# A nanobody against a LysR family regulator

The starting design is a 118-residue nanobody directed at a LysR family transcriptional regulator from Escherichia coli. All structures and binding outcomes here are computed predictions, not laboratory measurements.

Target, possibly a single domain: MMKIEPSILPSLAWFALIVRAGSFSIAASEMGITRAALSQNLKSLEERLNTKLIYRTTRNMSLTEEGQRLYEVLVSALGQIDDAL

Starting nanobody: EVQLVESGGGLVQPGGSLRLSCAASDYLSSFYQVGWYRQAPGKGREFVAAILSSGSTLYADSVKGRFTISRDNSKNTVYLQMNSLRAEDTAVYYCAALSRGSPGKFYWGQGTQVTVSS

Backbone model:
């Protein structure tokens, strides 16, 4: 069984919301925080996981291979939690 | 380069229905997610609904129970059935897709206007 530190869970949820939104600006607006704060939270998650999840370009964002795998798992897991509540 | 073309917008009375279509220039199997987003006048763009490659669907709380997202893989098209429309649903509706690959990229359509007015 994988042991997950509870303190990482909010950052994982934020990552999933960024990907769902397709844009840092959209996600930040929906969450009621600045884009800078959201970007810093993502950077902190990536440092904690020692892996890159999202690349930002001047025109778009894209997901790394690791980001895609994590997103797929998170959507499934968060959906099961939503179903249970 | 993926192209997404929205259609089906228009003027409708409160309580009415519309069905939006998003035709993709690539097979739907090439995407992890296809979704609908909207931008009302003077507001930021917001998430509405998405369908994942697994078939799972996601909805914003504001549209749950009224909107249904679906897809037709043979037509490379994703649909948004909008029922019980309200004035606050008035917005430009955008289709966006997250491609598979390394890296996975987001593509956006040009939008279709939905106006709910009596």
């Amino acid at each position: 069984m994988m042991k997950i530190e509870p303190s990482i869970l909010p950052s994982l949820a934020w990552f999933a919301l960024i990907v769902r939104a397709g844009s840092f600006s959209i996600a930040a607006s929906e969450m009621g925080i600045t884009r800078a704060a959201l970007s810093q939270n993502l950077k902190s998650l990536e440092e904690r996981l020692n892996t890159k999840l999202i690349y930002r370009t001047t025109r778009n964002m894209s997901l790394t291979e690791e980001g895609q795998r994590l997103y797929e798992v998170l959507v499934s897991a968060l959906g099961q939690i939503d179903d249970a509540l | 380069e993926v192209q997404l073309v929205e259609s089906g917008g228009g003027l409708v009375q409160p309580g009415g229905s519309l069905r939006l279509s998003c035709a993709a220039s690539d097979y739907l199997s090439s995407f992890y997610q296809v979704g609908w987003y909207r931008q009302a006048p003077g507001k930021g763009r917001e998430f509405v609904a998405a369908i994942l490659s697994s078939g799972s669907t996601l909805y914003a709380d504001s549209v749950k129970g009224r909107f249904t997202i679906s897809r037709d893989n043979s037509k490379n098209t994703v649909y948004l059935q909008m029922n019980s429309l309200r004035a606050e649903d008035t917005a430009v509706y955008y289709c966006a897709a997250l491609s598979r690959g390394s890296p996975g990229k987001f593509y956006w359509g040009q939008g279709t206007q939905v106006t709910v007015s009596s």

Residues are numbered sequentially along each chain, without an antibody numbering scheme. The nanobody's CDR3 lies along the target's Met61–Leu63 strand, where its Gly104 forms a backbone hydrogen bond. CDR1 and CDR2 meet the helix bearing the target's Gln68, Tyr71, Glu72 and Val75. Framework residues Tyr37, Arg45, Phe47 and Trp108 cover the target's surface from Arg20 to Glu30.

Every substitution is in the nanobody. Each mutant is built from and compared with the working design, the best one so far.

## Ser30→Asn

Ser30, in CDR1, makes no lasting contact with the target. The Ser30→Asn mutant's predicted affinity is essentially maintained. Asparagine also stays out of contact, which probably explains the indifference, and the working design keeps serine.

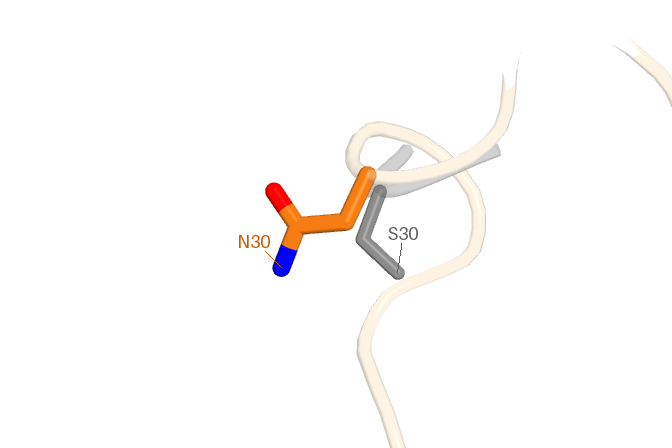
Ser30→Asn, with no target residue near enough to draw; close-ups show old side chains in gray, new ones in orange and target residues in blue. Here and below, any dashes link polar atoms that lie close in one sampled model; some don't hold up in repeat predictions, and the text doesn't count them.

## Leu52→Trp + Pro103→Tyr

Leu52 in CDR2 rests on the target's Val75, and Pro103 in CDR3 on its Ser62. With both replaced, recognition is predicted to deteriorate sharply. The model cannot place this mutant reliably, so its contacts are unknown. Either bulky ring might crowd the interface, and neither is kept.

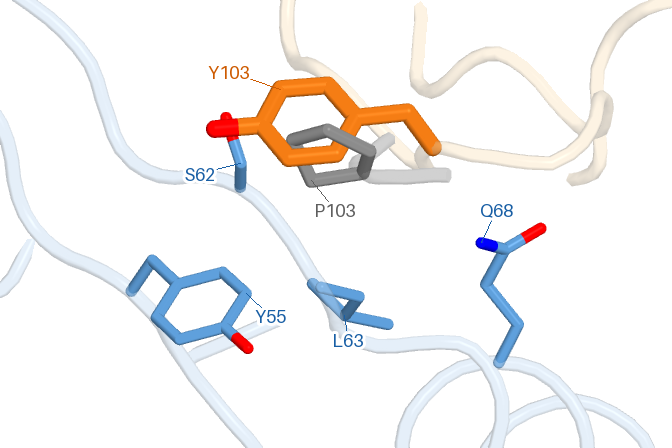
Pro103→Tyr with the target's Tyr55, Ser62, Leu63 and Gln68.

## Leu98→Trp

Leu98, in CDR3, packs against the target's Leu63 and Tyr71. The computed effect of Leu98→Trp is favorable. Tryptophan gives up Tyr71 but spreads across the target's Val19, Gly22, Met61, Ser62 and Leu63, and hydrogen-bonds to the Val19 backbone. Indole probably suits this site because it combines a broad nonpolar face with an NH donor.

Elsewhere, the nanobody's Phe106 leaves the target's Met61, and its Lys64 forms a salt bridge with the target's Asp82. Trp98 enters the working design.

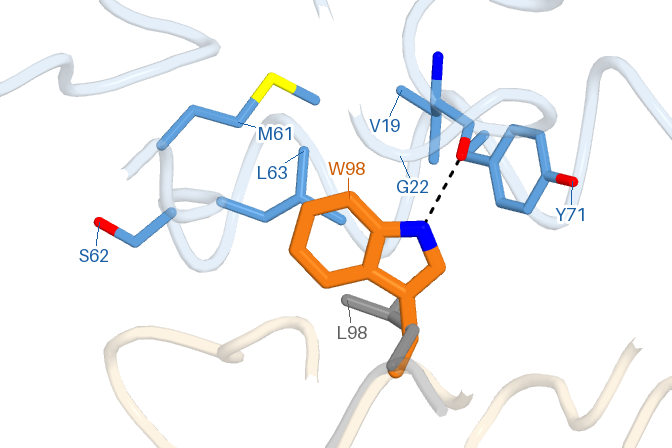
Leu98→Trp with the target's Val19, Gly22, Met61, Ser62, Leu63 and Tyr71.

## Pro103→Ala + Phe106→Leu

These CDR3 residues touch the target's Ser62 and Gly22, respectively. Replacing both greatly hurts predicted binding. Ala103 makes a backbone hydrogen bond to Ser62, and Leu106 stays on Gly22 while its backbone bonds to the target's Asn60. However, the nanobody's Trp108 loses the target's Ile26. The new bonds apparently cannot compensate for altered packing, and the pair is dropped.

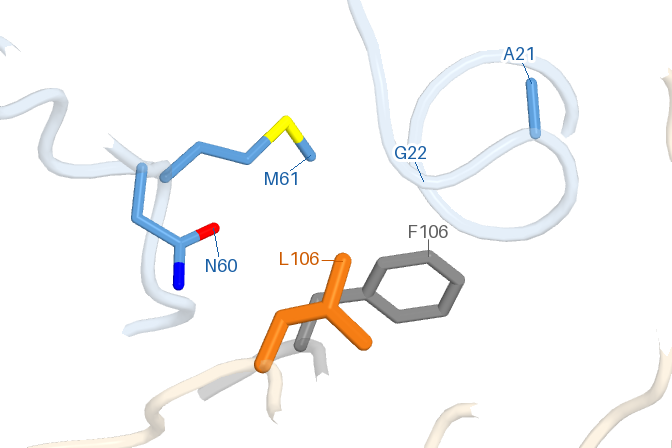
Phe106→Leu with the target's Ala21, Gly22, Asn60 and Met61.

## Tyr32→Ser + Ser56→Leu

Tyr32 in CDR1 packs against and hydrogen-bonds to the target's Gln68, while Ser56 in CDR2 has no persistent partner. Carrying both substitutions, the modelled complex appears more stable than the working design's.

Ser32 only grazes the target's Gln68 and Glu72. Leu56 settles on the target's Val75 and Ser76, as the nanobody's Leu52 leaves Val75. Nonpolar contact at 56 is a plausible source of the gain, though neither change is tested alone. Both are carried forward.

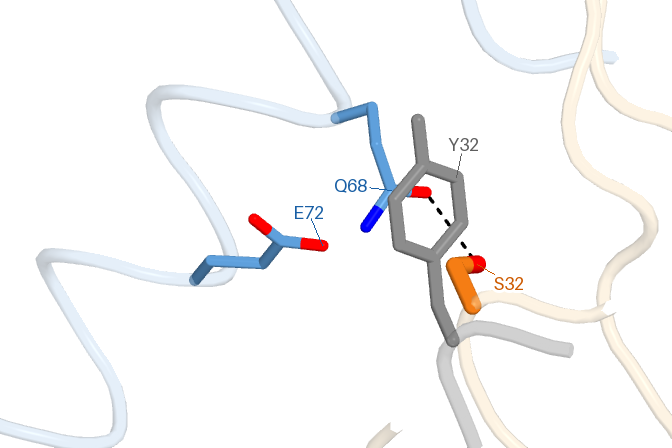
Tyr32→Ser with the target's Gln68 and Glu72.

## Gln33→Met

Gln33, in CDR1, both packs against and hydrogen-bonds to the target's Tyr71. The model suggests that Gln33→Met leaves affinity far lower than before. Methionine preserves the packing, and the nanobody's Leu52 regains the target's Val75, but the hydrogen bond disappears. Since the two side chains are similar in size, the amide is probably what matters. Gln33 stays.

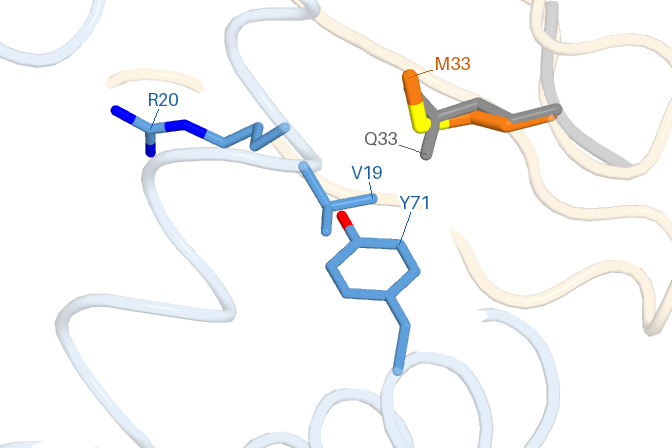
Gln33→Met with the target's Val19, Arg20 and Tyr71.

## Phe106→Leu

Phe106, which lies against the target's Gly22, is now changed alone. The mutant's predicted affinity decreases steeply. Leucine still reaches Gly22, but the nanobody's Trp98 loses that residue and its Trp108 loses the target's Ile26. Phenylalanine may therefore help seat both tryptophans, and it is retained. This substitution could by itself account for the earlier loss with Pro103→Ala.

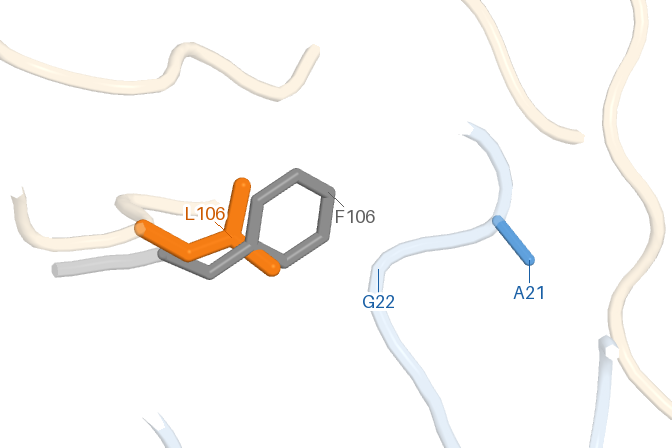
Phe106→Leu with the target's Ala21 and Gly22.

## Ser32→Leu + Leu56→Ile

Ser32 skims the target's Gln68 and Glu72, and Leu56 covers its Val75 and Ser76. With these substitutions, recognition is expected to improve. Leu32 packs against the target's Gln68, Tyr71 and Glu72, while Ile56 keeps its predecessor's partners.

The nanobody's Gln33 also gains a hydrogen bond to the target's Arg20 backbone, its Arg100 forms a salt bridge with Glu72, and its Leu52 returns to Val75. Fuller packing along the helix may settle these neighbors, although the credit belongs to the pair. Both join the working design.

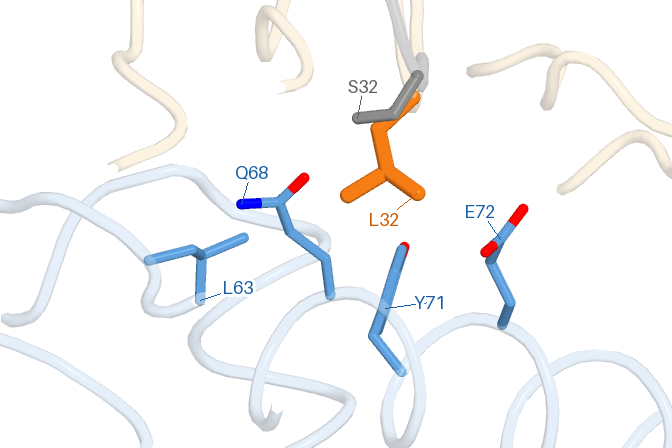
Ser32→Leu with the target's Leu63, Gln68, Tyr71 and Glu72.

## Leu32→Pro

Leu32 spans the target's Gln68, Tyr71 and Glu72. Proline here is computed to be strongly unfavorable. It reaches only Gln68, and the nanobody's Ser102 loses its hydrogen bond to the target's Glu65. Proline's short ring covers less of the helix, and its constrained backbone may distort CDR1. Leucine remains.

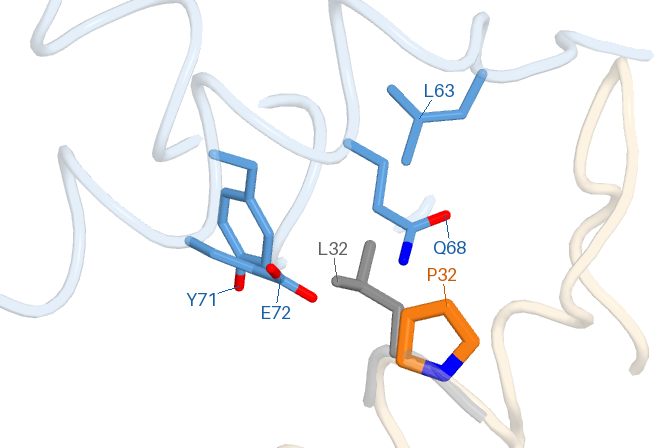
Leu32→Pro with the target's Leu63, Gln68, Tyr71 and Glu72.

## Leu58→Ile + Phe106→Ala

Leu58 in CDR2 touches the target's Arg20 and Val75, and Phe106 its Gly22. Together the substitutions hurt predicted binding and are set aside. Ile58 keeps only Val75, and Ala106 just brushes the target's Met61. The nanobody also loses the contacts of Gln33 with Arg20, Ile56 with Val75 and the hydrogen bond of Ser102 to Glu65.

Thinner packing at either site could be responsible. The contacts do not explain why this loss is milder than that with Phe106→Leu.

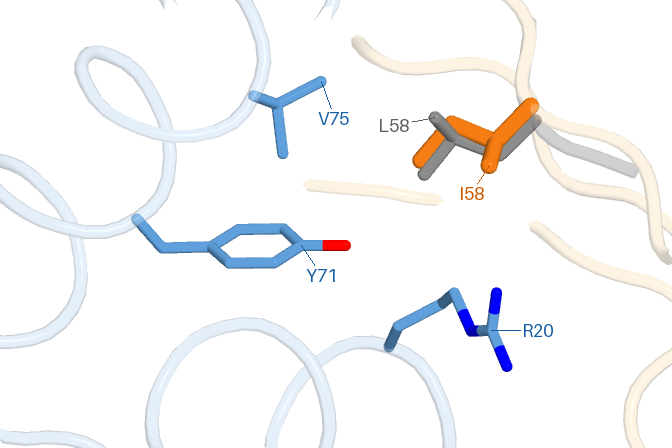
Leu58→Ile with the target's Arg20, Tyr71 and Val75.

## Pro103→Val + Gly104→Phe

Pro103 rests on the target's Ser62, and Gly104 pairs backbone to backbone with its Leu63. With both changed, the modelled complex appears far less stable. Phe104 packs against the target's Leu63 and Gln68, but the backbone bond is gone. Val103 finds no regular partner, and the nanobody's Ser102 leaves the target's Glu65. The loop seems to have shifted off the strand, and the mutant is discarded.

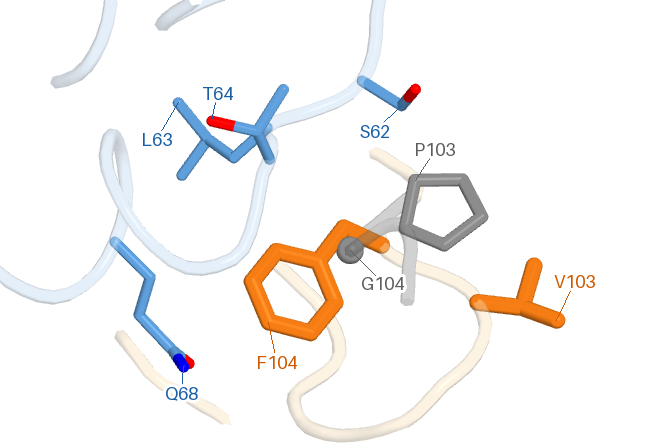
Pro103→Val + Gly104→Phe with the target's Ser62, Leu63, Thr64 and Gln68.

## Ser99→Ile + Gly104→Ala

Ser99 in CDR3 makes only glancing contact with the target's Gln68, while Gly104 bonds to its Leu63. The model leaves affinity about where it was. Ile99 makes no sustained contact. Ala104 preserves the backbone bond and touches Gln68, which the nanobody's Leu32 relinquishes. A methyl group apparently fits at 104, but the pair brings no clear gain and is not adopted.

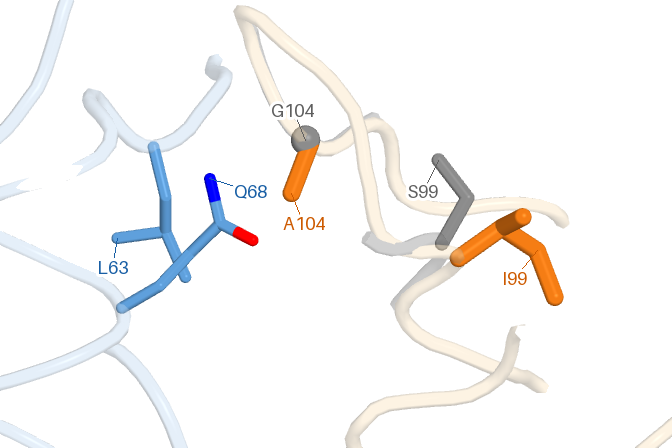
Ser99→Ile + Gly104→Ala with the target's Leu63 and Gln68.

## Ile56→Ala + Gly104→Tyr

Ile56 covers the target's Val75 and Ser76, and Gly104 holds its Leu63 backbone. This mutant's predicted affinity decreases, so neither change is kept. Ala56 scarcely reaches Val75. Tyr104 retains the backbone bond and packs against the target's Leu63 and Gln68, but the nanobody's Gly101 and Ser102 lose their hydrogen bonds to Gln68 and Glu65. Lost packing at 56 and crowding at 104 may both contribute.

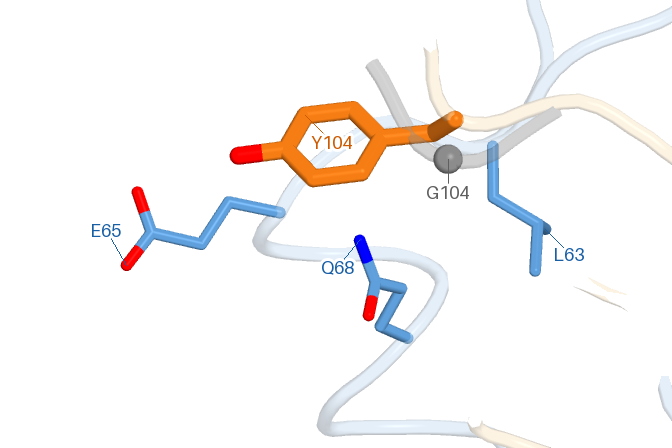
Gly104→Tyr with the target's Leu63, Glu65 and Gln68.

## Ile56→Ser + Trp98→Leu

Ile56 sits on the target's Val75 and Ser76, while Trp98 bridges its Val19 and the Met61–Leu63 strand. With the starting residues restored, recognition is predicted to deteriorate. Ser56 falls out of contact, and Leu98 returns to the target's Leu63 and Tyr71 without bonding to Val19. The nanobody's Phe106 picks up Val19 and a backbone bond to Met61, apparently too little compensation. Ile56 and Trp98 stay.

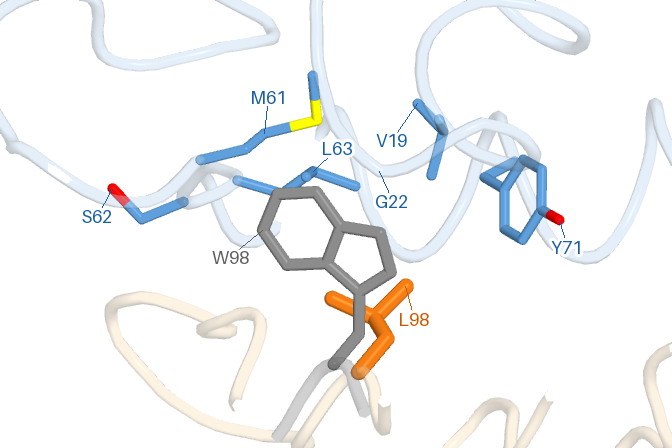
Trp98→Leu with the target's Val19, Gly22, Met61, Ser62, Leu63 and Tyr71.

## Tyr59→Phe + Trp98→Phe

Tyr59 in CDR2 lightly touches the target's Arg20, and Trp98 hydrogen-bonds to its Val19 amid broad packing. The computed effect of the pair is unfavorable, and it is dropped. Phe59 remains peripheral. Phe98 keeps only the target's Val19 and Leu63, with no hydrogen bond, and the nanobody's Gln33 loses its bond to Arg20. Position 98 is the likelier cause, suggesting that a smaller ring without a donor cannot replace indole.

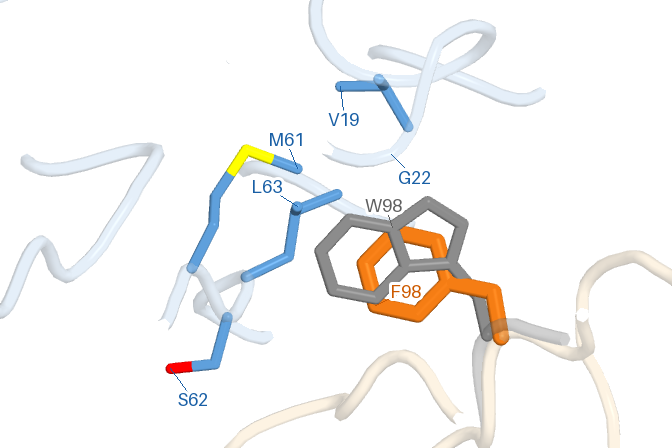
Trp98→Phe with the target's Val19, Gly22, Met61, Ser62 and Leu63.

## Leu32→Phe + Trp98→Leu

Leu32 lies on the target's Gln68, Tyr71 and Glu72, and Trp98 between its Val19 and Leu63. Changing both severely hurts predicted binding. Phe32 loses Gln68, and Leu98 makes only faint contact. The nanobody's Gln33, Arg100 and Ser102 lose polar links to the target's Arg20, Glu72 and Glu65, respectively. Removing the indole probably explains part of the loss, and the larger ring at 32 may add to it. Neither change survives.

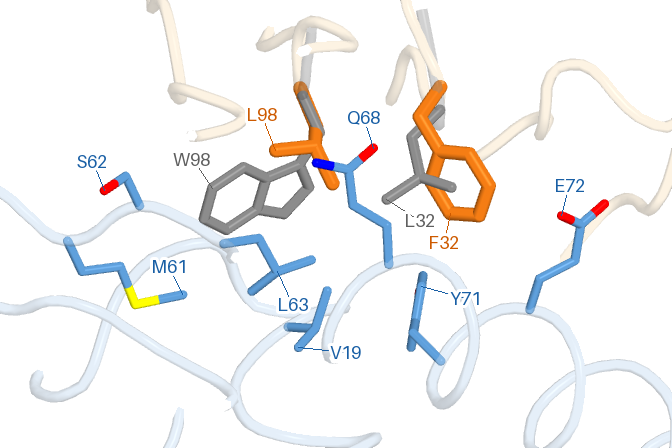
Leu32→Phe + Trp98→Leu with the target's Val19, Met61, Ser62, Leu63, Gln68, Tyr71 and Glu72.

## Ser102→Thr

Ser102, in CDR3, packs against and hydrogen-bonds to the target's Glu65. With threonine, the modelled complex appears about as stable as before. The packing persists without the hydrogen bond, so losing that bond is unlikely to explain the earlier declines by itself. Serine is kept.

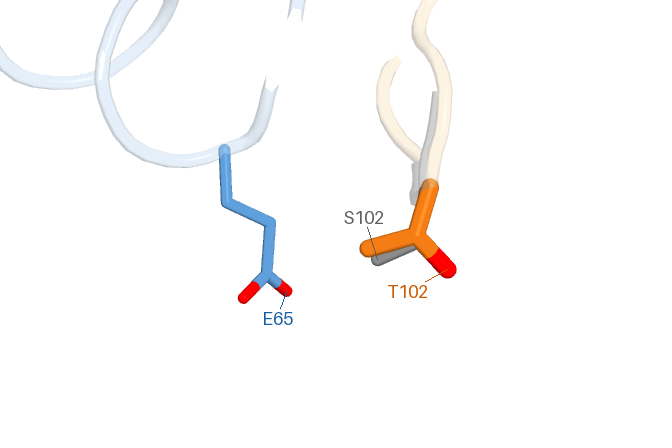
Ser102→Thr with the target's Glu65.

## Gly101→Asp

Gly101, in CDR3, hydrogen-bonds through its backbone to the target's Gln68. The model suggests that Gly101→Asp leaves affinity roughly unchanged. Aspartate makes the same bond and adds no contact, consistent with an interaction that needs only the main chain. Glycine remains.

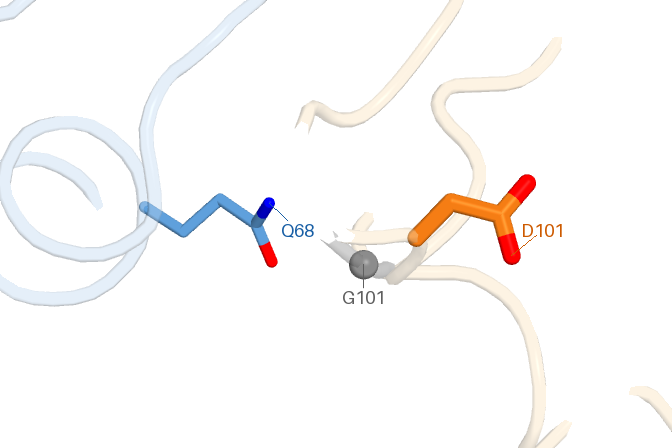
Gly101→Asp with the target's Gln68.

## What the target favors

The best design differs from the start by Tyr32→Leu + Ser56→Ile + Leu98→Trp. Its predicted binding is far better, and its interface is modelled with confidence.

Final nanobody: EVQLVESGGGLVQPGGSLRLSCAASDYLSSFLQVGWYRQAPGKGREFVAAILSSGITLYADSVKGRFTISRDNSKNTVYLQMNSLRAEDTAVYYCAAWSRGSPGKFYWGQGTQVTVSS

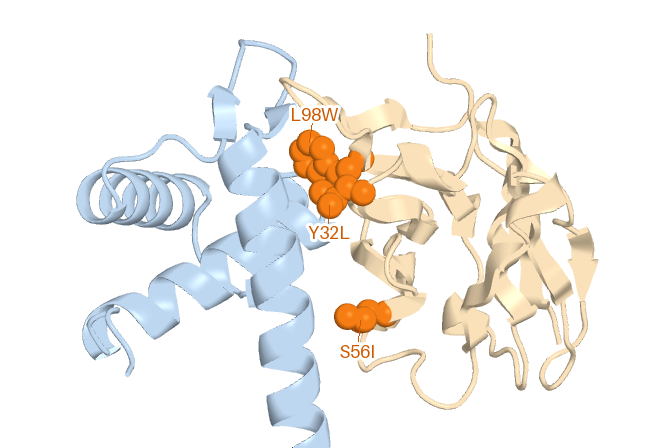
The whole final complex, with the target in pale blue, the nanobody in pale orange and side chains that differ from the start as orange spheres.

The predictions favor tryptophan at nanobody position 98, covering the target's Met61–Leu63 strand and bonding to its Val19 backbone, with phenylalanine at 106 in support. Along the target's Gln68–Ser76 helix, they favor branched nonpolar side chains at 32, 52, 56 and 58, though that evidence comes mostly from paired substitutions. Position 33 calls for glutamine, whose amide can hydrogen-bond to the target's Tyr71.

In CDR3, the models favor keeping Pro103 and a small residue at 104, paired with the target's Leu63 backbone. They disfavor proline at 32, methionine at 33, leucine at 106 and, in the combinations tried, aromatic rings at 104 or smaller residues at 98. Positions 30, 99, 101 and 102 tolerate the substitutions tried but offer no predicted gain.